Substitutions in an antibody Fv against the Katanobacteria protein CO179_05015

The target is the UPF0102 protein CO179_05015 from Katanobacteria: MEDRMQVGAWGEHRATTYLVENGFTILARNWRFKNRHEIDIVATKDDELVAIEVKTHAYPQETMPFEQVTKSKSRQITQALEIFAKEHNAHNMPLRIDVISIIRHPFSLEYFKSADFTL

The starting binder is an antibody Fv with a heavy and a light chain: VH: EVQLVESGGGLVQPGRSLRLSCAASGFTFSVSDMHWVRQVPGKGLEWVSGIDPFGSYIGYVKSVKGRFTISRDNAKNSLYLQMNSLRAEDTALYYCVKIPLGYSPLSYTGSWGQGTLVTVSS VL: DIQMTQSPSTLSASVGDRVTITCRASQSISNYVAWYQQKPGKAPKFLIYKASKLLRGTPSRFSGSGDGTEFSLTISSLQPDDFATYYCLELDPLRLTFGQGTKVEIK

Modelled complex:
């Protein structure tokens, strides 16, 4: 049985393929800042700076009707992406959080653009 | 535009070897899953082998496992199929195939090449 | 292993007919199913991705549907260019599983 780290890495490789095929430019993978901020993938498309959260499961989850980023996680990713933008001279770019949800068996991949949890 | 050009087919005797090549262009080969698919004239399509971008996940159809080896060279944008111990039933038109995961590149109508014919006959 | 079974194997139809081809998976899968068209002596051509998404260049008379175990391809008004063999395919990054094909012939 693969551990969570192996399944997660596999999923991030699939997400990278998907993003490149959809015209994204990958800027960073597994980006970290001071061990407080983490983004799975940072990419650009259409003059937007996008943080992509990748969620991978080996099998469908019975109690999981829709994978979305929580409000708390969304705030954390936004903060991280703002720091990334400042460090890369992209402060004026619109920022966005997207989610890629992957099931390994059977294979499926879903993309959720602007997966925020607005009140 | 996506282009895939197969080569290396030919007429060979049973028990001999061939190496097929596929030259890819018009897409980011180094992040793409790649496959070999074959077709006996007048019959359906059969998946032969697949390989992920990093060579970490490789699959073969049962009838070729142990005889065929898929490989790739991302620096050359090339896919290969080494076919050893060839049998008459391996006679087919061989295609390399890129399977899209994204929706934008999925407008690749005709992303199959012409294939390369392998004939295994005495 | 998953098997994809198409029906019918052969379908005779006239120009203008509505044609439906089905593809059944041997166990439940996602909507990662594609449809291909192939004419004699020619390479296959992608038509539909992810069960229902038309690829650029696919005529709008083609449509697809399904998830789980049952998938279909429909041609709303058959044209002369549509006489061909159609295949379904389960898209898995590690292996591909093809249906056996459905030949659409002129009546």
């Amino acid at each position: 049985m693969e551990d969570r780290m192996q399944v997660g890495a596999w999923g991030e490789h699939r997400a990278t393929t998907y993003l490149v095929e959809n015209g994204f430019t990958i800027l960073a993978r597994n980006w970290r800042f001071k061990n407080r901020h983490e983004i799975d993938i940072v990419a650009t498309k259409d003059d937007e700076l996008v943080a992509i959260e990748v969620k991978t499961h080996a099998y469908p989850q019975e109690t999981m009707p829709f994978e979305q980023v929580t409000k708390s996680k969304s705030r954390q990713i936004t903060q991280a992406l703002e720091i990334f933008a400042k460090e890369h001279n992209a402060h004026n770019m619109p920022l966005r959080i997207d989610v890629i949800s992957i099931i390994r068996h059977p294979f499926s991949l879903e993309y959720f653009k602007s997966a925020d949890f607005t009140l | 535009e996506v282009q895939l050009v197969e080569s290396g087919g030919g007429l060979v005797q049973p028990g001999r070897s061939l190496r097929l090549s596929c030259a890819a262009s018009g897409f980011t080969f180094s992040v793409s899953d790649m496959h070999w698919v074959r077709q006996v004239p007048g019959k359906g399509l059969e998946w032969v082998s697949g390989i992920d971008p990093f060579g970490s996940y490789i699959g073969y159809v049962k009838s070729v496992k142990g005889r065929f080896t898929i490989s790739r060279d991302n620096a050359k944008n090339s896919l290969y199929l080494q076919m050893n111990s060839l049998r008459a039933e391996d006679t087919a038109l061989y295609y390399c195939v890129k399977i899209p995961l994204g929706y934008s590149p999925l407008s690749y109508t005709g992303s199959w090449g012409q294939g390369t014919l392998v004939t295994v006959s005495s | 292993d998953i098997q994809m079974t198409q029906s019918p194997s052969t379908l005779s139809a006239s120009v203008g007919d509505r044609v439906t081809i089905t593809c059944r998976a041997s166990q439940s899968i996602s909507n990662y199913v594609a449809w291909y068209q192939q004419k004699p002596g020619k390479a296959p051509k992608f038509l539909i991705y992810k069960a229902s998404k038309l690829l650029r260049g696919t005529p709008s008379r083609f449509s697809g549907s399904g998830d789980g175990t049952e998938f279909s391809l429909t041609i709303s008004s058959l044209q002369p260019d549509d006489f061909a063999t159609y295949y379904c395919l389960e898209l898995d990054p590690l292996r591909l599983t093809f249906g056996q094909g459905t030949k659409v012939e002129i009546k």

The site centres on a target helix that presents Trp10, His13, Arg14, Thr17, Tyr18, Val20, Glu21 and Asn22, together with the target's N-terminus and a loop and strand running from Arg104 to Leu109. At the start, the heavy chain covers the helix, with salt bridges from heavy Asp33 to target Arg14 and from heavy Lys98 to target Glu21. The light chain mainly meets target Phe107, Ser108 and Leu109. Numbering is sequential along each chain and follows no antibody scheme.

All the structures and outcomes here are computed predictions that have not been checked by measurement. Each candidate is built on the best design so far, called the baseline, and compared with it.

Once heavy Tyr57Arg, Pro100Lys and Gly102Val are introduced, the Fv is predicted to become a far weaker binder. In the baseline, heavy Tyr57 in CDR-H2 lies against target Trp10. In CDR-H3, heavy Pro100 grazes target Glu21 and the backbone of heavy Gly102 hydrogen bonds to it. The candidate cannot be placed reliably, so its contacts are unknown. Losing an aromatic ring could matter, as could replacing loop-shaping residues. The baseline stays.

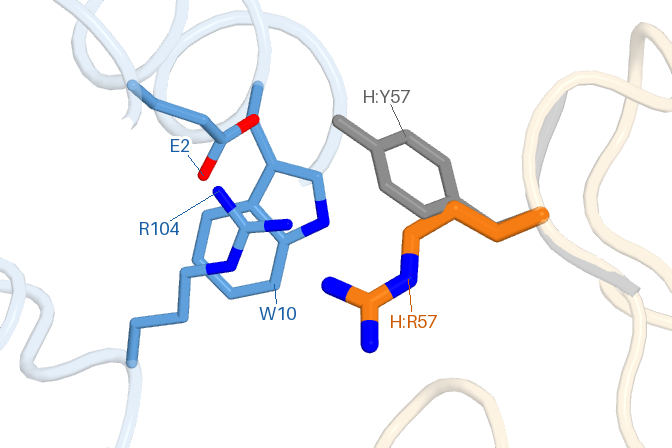
Heavy Tyr57Arg overlaid on the earlier pose, with the old side chain in gray, the new one in orange, and target Glu2, Trp10 and Arg104 in blue. In every panel, a dashed line is a polar contact in that particular model; some don't hold up in repeat predictions, and the text doesn't count them.

The variant with heavy Ile99Pro, Ser104Tyr and Pro105Leu should bind far less tightly than the baseline. These CDR-H3 positions only brush the target around Glu21 and Asn22, and no dependable complex emerges after the change. Adding one proline, removing another and introducing a bulky ring may reshape the loop. None is kept.

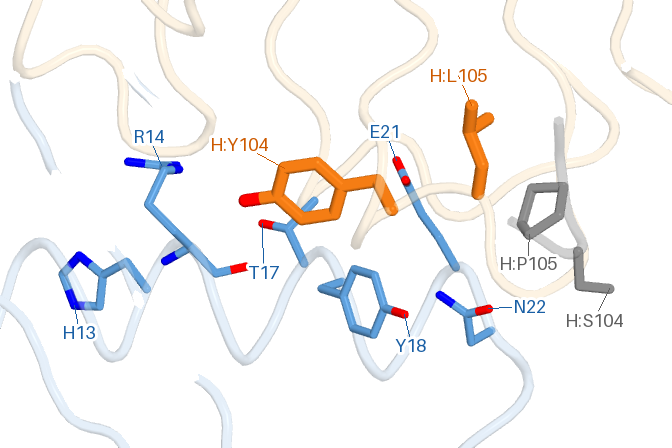
Heavy Ser104Tyr and Pro105Leu overlaid on the earlier pose, with target residues including Tyr18, Glu21 and Asn22.

Relative to the baseline, heavy Ser56Leu and Gly59Phe make the predicted interaction stronger. Neither CDR-H2 position has a lasting contact beforehand. Now heavy Leu56 just reaches target His13 and heavy Phe59 just reaches target Met1, although the backbone of heavy Tyr103 loses its hydrogen bond to target Asn22. Extra hydrophobic surface at the rim plausibly helps, but the two effects cannot be separated. Both substitutions enter the baseline.

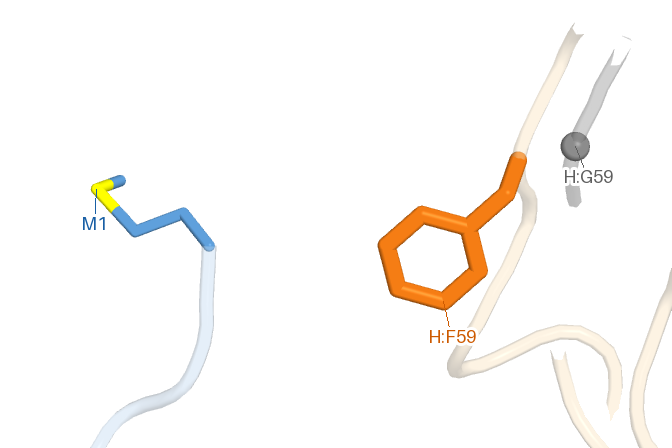
Heavy Gly59Phe with target Met1.

Against the target, heavy Tyr57Phe, Phe59Gly and Tyr108Trp are expected to make for a far worse binder. Without its hydroxyl, heavy residue 57 gives up a hydrogen bond to the backbone of target Gln6, though the ring rests against target Met5, Trp10 and His13. Heavy Gly59 no longer reaches target Met1, and heavy residue 108 makes no lasting contact in either form. CDR-H1 also loses some packing on target Thr17 and Val20, while the bond from heavy Tyr103 to target Asn22 returns. No single cause is isolated, and the baseline stands.

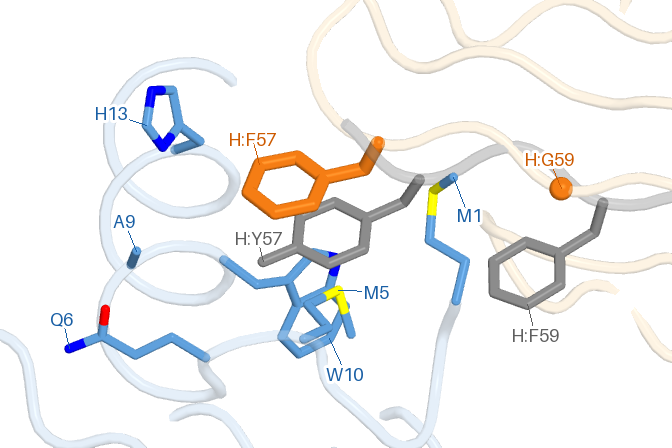
Heavy Tyr57Phe and Phe59Gly with target Met1, Met5, Gln6, Ala9, Trp10 and His13.

Once heavy Val31Ile and light Pro93Leu are in the sequence, predicted affinity is far lower. Heavy Val31 in CDR-H1 sits against target Thr17 and Val20, with its backbone bonded to that threonine. Light Pro93 in CDR-L3 nestles among target Trp10, Arg14 and Phe107. Either larger side chain might crowd a snug fit, but there is no trustworthy structure to confirm it. The pair is dropped.

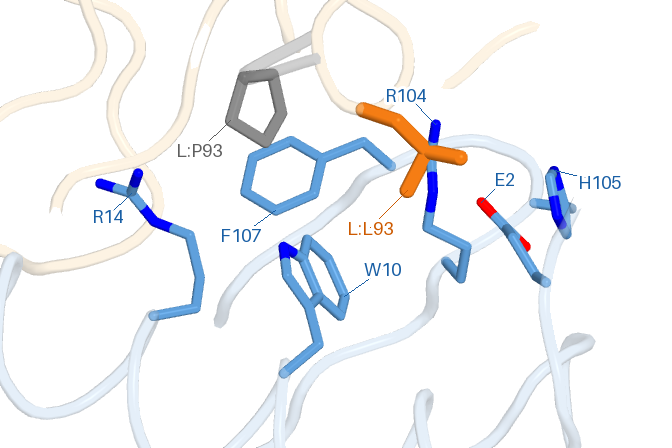
Light Pro93Leu overlaid on the earlier pose, with target residues including Trp10, Arg14 and Phe107.

With heavy Gly102Ser and light Ile29Glu introduced, the modelled Fv becomes a much weaker binder. Heavy Gly102 lightly touches target Glu21 in the baseline, and light Ile29 in CDR-L1 leans on target Pro106. The new binding geometry is uncertain. Glutamate puts a charge into a nonpolar contact, and serine may disfavor a backbone shape that glycine allows. Neither is carried forward.

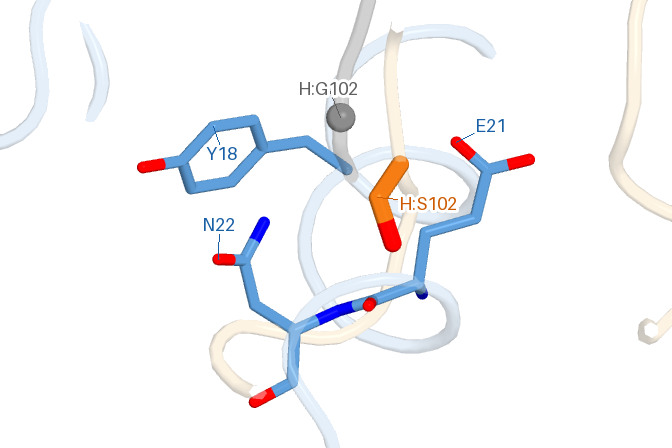
Heavy Gly102Ser overlaid on the earlier pose, with target Tyr18, Glu21 and Asn22.

The light Ile29Leu, Tyr32Ile and Pro93Phe variant should bind much less tightly than the baseline. Besides altering the contacts just described for light Ile29 and Pro93, it removes light Tyr32, which lies along target Phe107, Ser108 and Leu109 and hydrogen bonds to the backbone of the last. No convincing pose results. Phenylalanine may be too large for the proline's place, though any of the three could contribute. The baseline is unchanged.

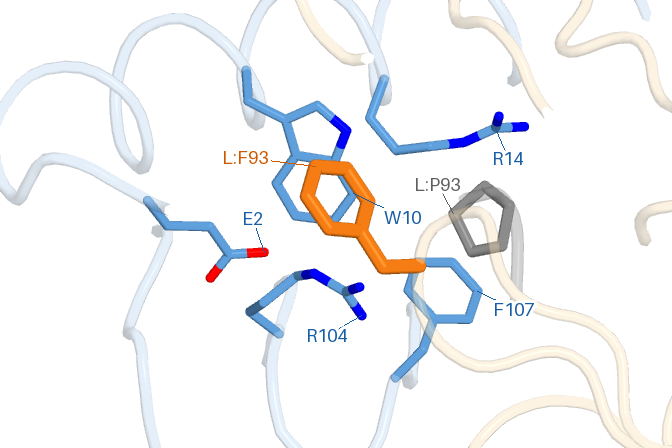
Light Pro93Phe overlaid on the earlier pose, with target Glu2, Trp10, Arg14, Arg104 and Phe107.

Compared with the baseline, heavy Phe54Leu and light Asp92Gly make the computed interaction far weaker. Heavy Phe54 in CDR-H2 rests on target His13, and light Asp92 in CDR-L3 forms a salt bridge with target Arg104. The candidate's own contacts are unresolved, but leucine lacks the flat ring and glycine lacks the charge, so either loss could be responsible. Both original residues stay.

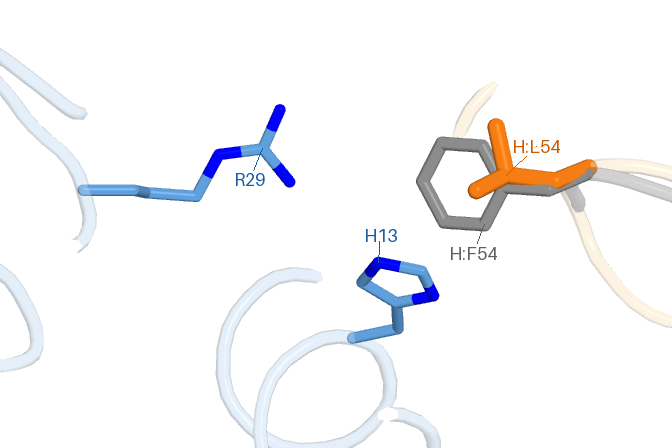
Heavy Phe54Leu overlaid on the earlier pose, with target His13 and Arg29.

Heavy Pro53Gln and Phe59Gly with light Ser30Gly make for a far worse predicted binder. Where heavy Pro53 only grazes target Thr17, the glutamine hydrogen bonds to it, and also packs against target His13 and bonds to its backbone. Meanwhile, heavy Gly59 loses touch with target Met1, and light Gly30 loses the serine's bond to the backbone of target Phe107. Both candidates that remove heavy Phe59 fare badly, which suggests that the ring matters without proving it. This set is discarded.

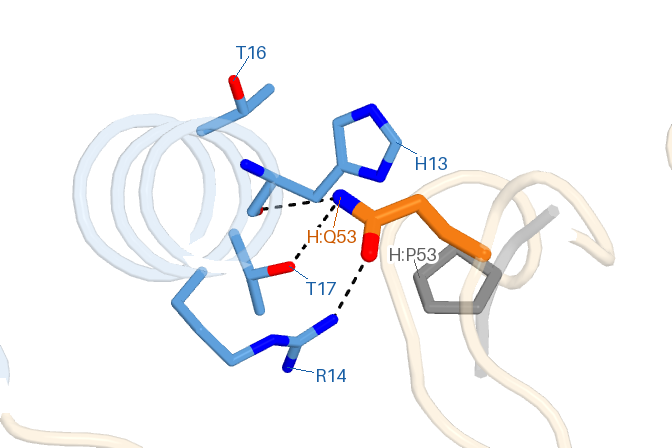
Heavy Pro53Gln with target His13, Arg14, Thr16 and Thr17.

Once light Pro93Leu alone is in the sequence, affinity is expected to be far lower. Replacing the residue that fits among target Trp10, Arg14 and Phe107 is enough to leave the Fv without a reliable pose. Proline probably supplies both a compact shape and a fixed CDR-L3 backbone, and it stays. This could account for the earlier result with heavy Val31Ile, and it is consistent with the result for light Pro93Phe.

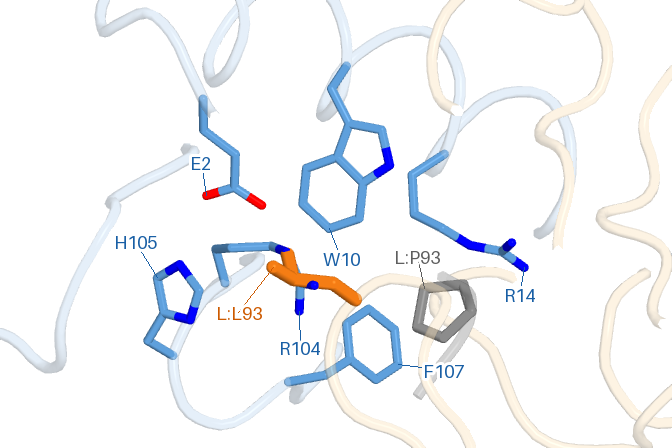
Light Pro93Leu laid onto the earlier pose, with target Glu2, Trp10, Arg14, Arg104, His105 and Phe107.

After heavy Val31Leu and Ser32Asp are introduced, the Fv is predicted to bind about as tightly as before. Heavy Leu31 extends its packing from target Thr17 and Val20 to Glu21, but lacks the valine's backbone hydrogen bond. Heavy Asp32 replaces a hydrogen bond to target Glu21 with a nearby like charge. The heavy Lys98 salt bridge, the heavy Thr28 packing and the light Ser30 hydrogen bond also go, while heavy Leu56 and Tyr57 engage target His13 more closely. Gains and losses may cancel, and the baseline is retained.

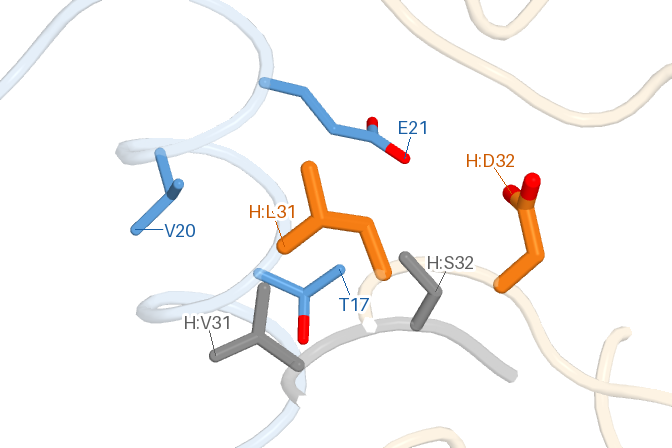
Heavy Val31Leu and Ser32Asp with target Thr17, Val20 and Glu21.

The light Ile29Thr and Asp92Ala variant should hold the target far less tightly than the baseline does. Threonine offers target Pro106 less hydrophobic surface, and alanine cannot pair with target Arg104. The complex is too uncertain to inspect, and the candidate is set aside. Each position has now featured in several large losses, though always alongside other changes.

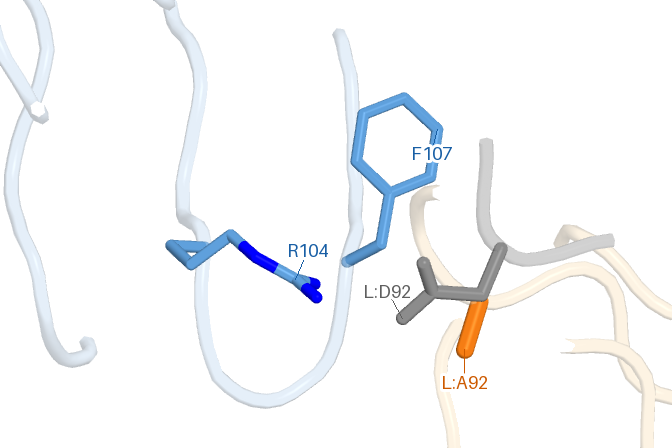
Light Asp92Ala overlaid on the earlier pose, with target Arg104 and Phe107.

Relative to the baseline, heavy Ser104Gly with light Tyr32Ala and Leu55Glu makes the modelled interaction stronger. Light Ala32 gives up all of the tyrosine's contacts with target Phe107 to Leu109. Heavy residue 104 still only skims target Glu21 and Asn22, and light residue 55 in CDR-L2 has no lasting contact before or after. Elsewhere, heavy Val31, Trp47 and Phe54 gain packing on target Glu21, Met1 and Thr16 respectively. The heavy Thr28 packing, heavy Val31 backbone bond and heavy Lys98 salt bridge disappear. The Fv may be settling differently, but the contacts do not clearly explain the gain. All three substitutions join the baseline.

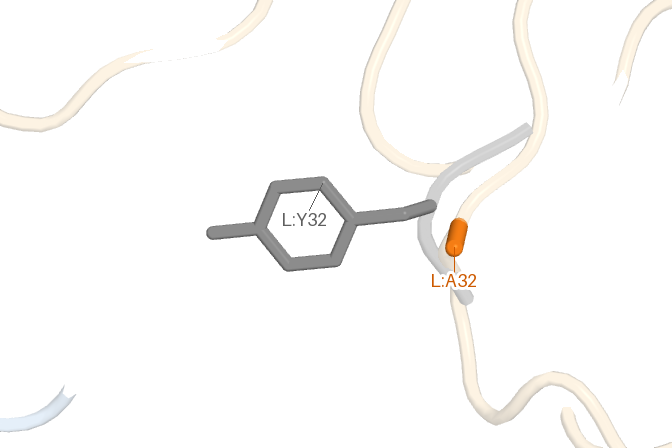
Light Tyr32Ala, with the old binder laid onto the new pose and no target residue close enough to draw.

Against the target, heavy Thr109Ile is predicted to make for a better binder. Neither side chain at this CDR-H3 position keeps contact with the target. Heavy Tyr103 regains its backbone hydrogen bond to target Asn22, while light Arg95 comes away from target Met1. The benefit is presumably indirect, perhaps from isoleucine supporting the loop's shape. This candidate becomes the baseline.

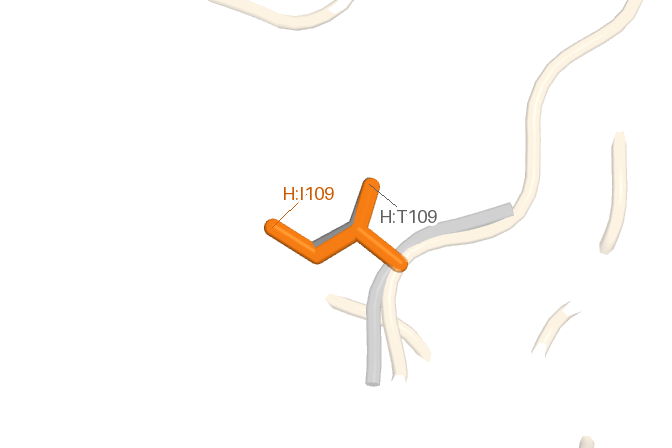
Heavy Thr109Ile, with no target residue near enough to be shown.

Once heavy Tyr57Phe is in the sequence, computed affinity is lower. In this baseline the tyrosine lies against target Met5, Trp10 and His13, and hydrogen bonds to target His13 and the backbone of target Trp10. Phenylalanine keeps the packing and adds target Ala9, but cannot make those bonds. Heavy Tyr103 gains a bond to the backbone of target Leu109 and light Arg95 returns to target Met1, apparently without compensating. The hydroxyl seems to matter, so tyrosine stays.

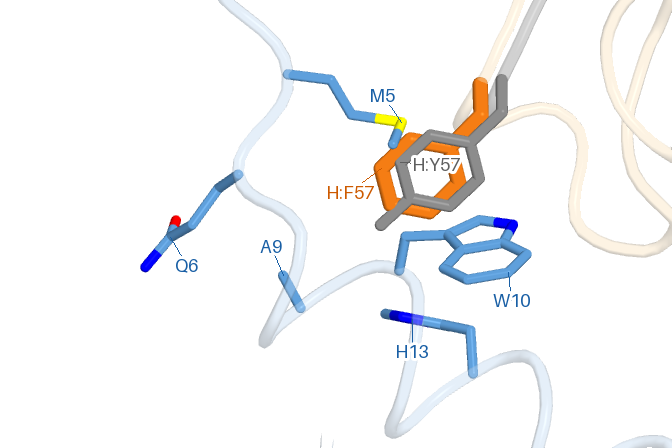
Heavy Tyr57Phe with target Met5, Gln6, Ala9, Trp10 and His13.

With heavy Ser107Asn introduced, the Fv is expected to become a weaker binder. Heavy Ser107 in CDR-H3 hydrogen bonds to target Glu21, whereas asparagine merely rests against it. The backbone bond from heavy Tyr103 to target Asn22 is lost too. The short hydroxyl probably meets the carboxylate at a spacing that the longer amide cannot match. Serine is kept.

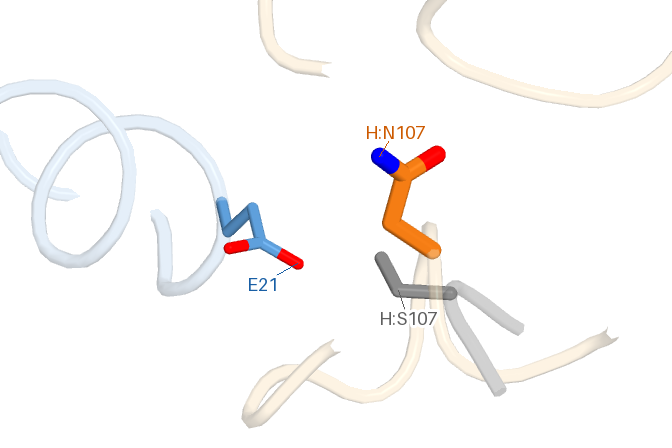
Heavy Ser107Asn with target Glu21.

The best design overall carries heavy Ser56Leu, Gly59Phe, Ser104Gly and Thr109Ile with light Tyr32Ala and Leu55Glu. It is predicted to bind far better than the start, and its interface is modelled with confidence.

Its sequence is: VH: EVQLVESGGGLVQPGRSLRLSCAASGFTFSVSDMHWVRQVPGKGLEWVSGIDPFGLYIFYVKSVKGRFTISRDNAKNSLYLQMNSLRAEDTALYYCVKIPLGYGPLSYIGSWGQGTLVTVSS VL: DIQMTQSPSTLSASVGDRVTITCRASQSISNAVAWYQQKPGKAPKFLIYKASKLERGTPSRFSGSGDGTEFSLTISSLQPDDFATYYCLELDPLRLTFGQGTKVEIK

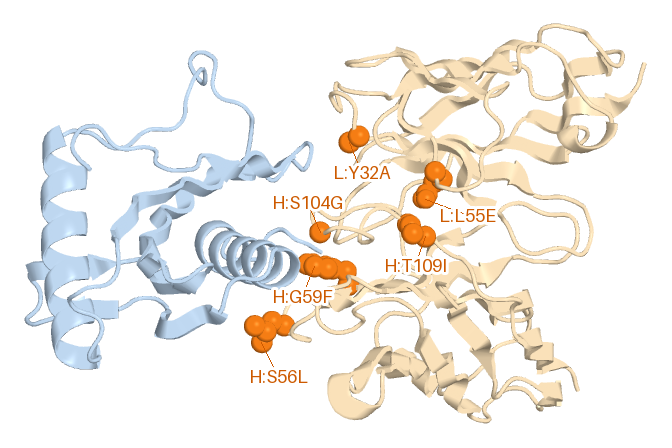
The whole final complex, with the target in pale blue, the binder in pale orange and the side chains that differ from the start as orange spheres.

For this target, the predictions favor an aromatic and hydrophobic CDR-H2 over the N-terminus and helix. Heavy Phe54 and Leu56 cover target His13, and heavy Phe59 covers target Met1 and Glu2. At heavy position 57, tyrosine is preferred to phenylalanine, apparently because it hydrogen bonds as well as packs. Further along the helix, heavy Val31 meets target Val20 and Glu21. In CDR-H3, heavy Leu101 and Tyr103 cover the patch of target Tyr18, Phe107 and Leu109, a small hydroxyl at heavy 107 suits target Glu21, and isoleucine at heavy 109 helps from outside the interface.

The favored design also keeps acidic partners for the target's arginines, heavy Asp33 for Arg14 and light Asp92 for Arg104, though neither is tested alone. Light Leu94 lies against target Met5, Trp10 and Arg104, and light Pro93 beside it is the clearest requirement, while light Tyr32 can be given up, at least with its accompanying changes. The predictions argue against larger side chains at light 93 and asparagine at heavy 107. With less certainty, since those changes come in groups, they also argue against stripping the charge from light 92, making light 29 polar, returning heavy 59 to glycine, or disturbing the prolines and Gly102 of the heavy CDR-H3 loop.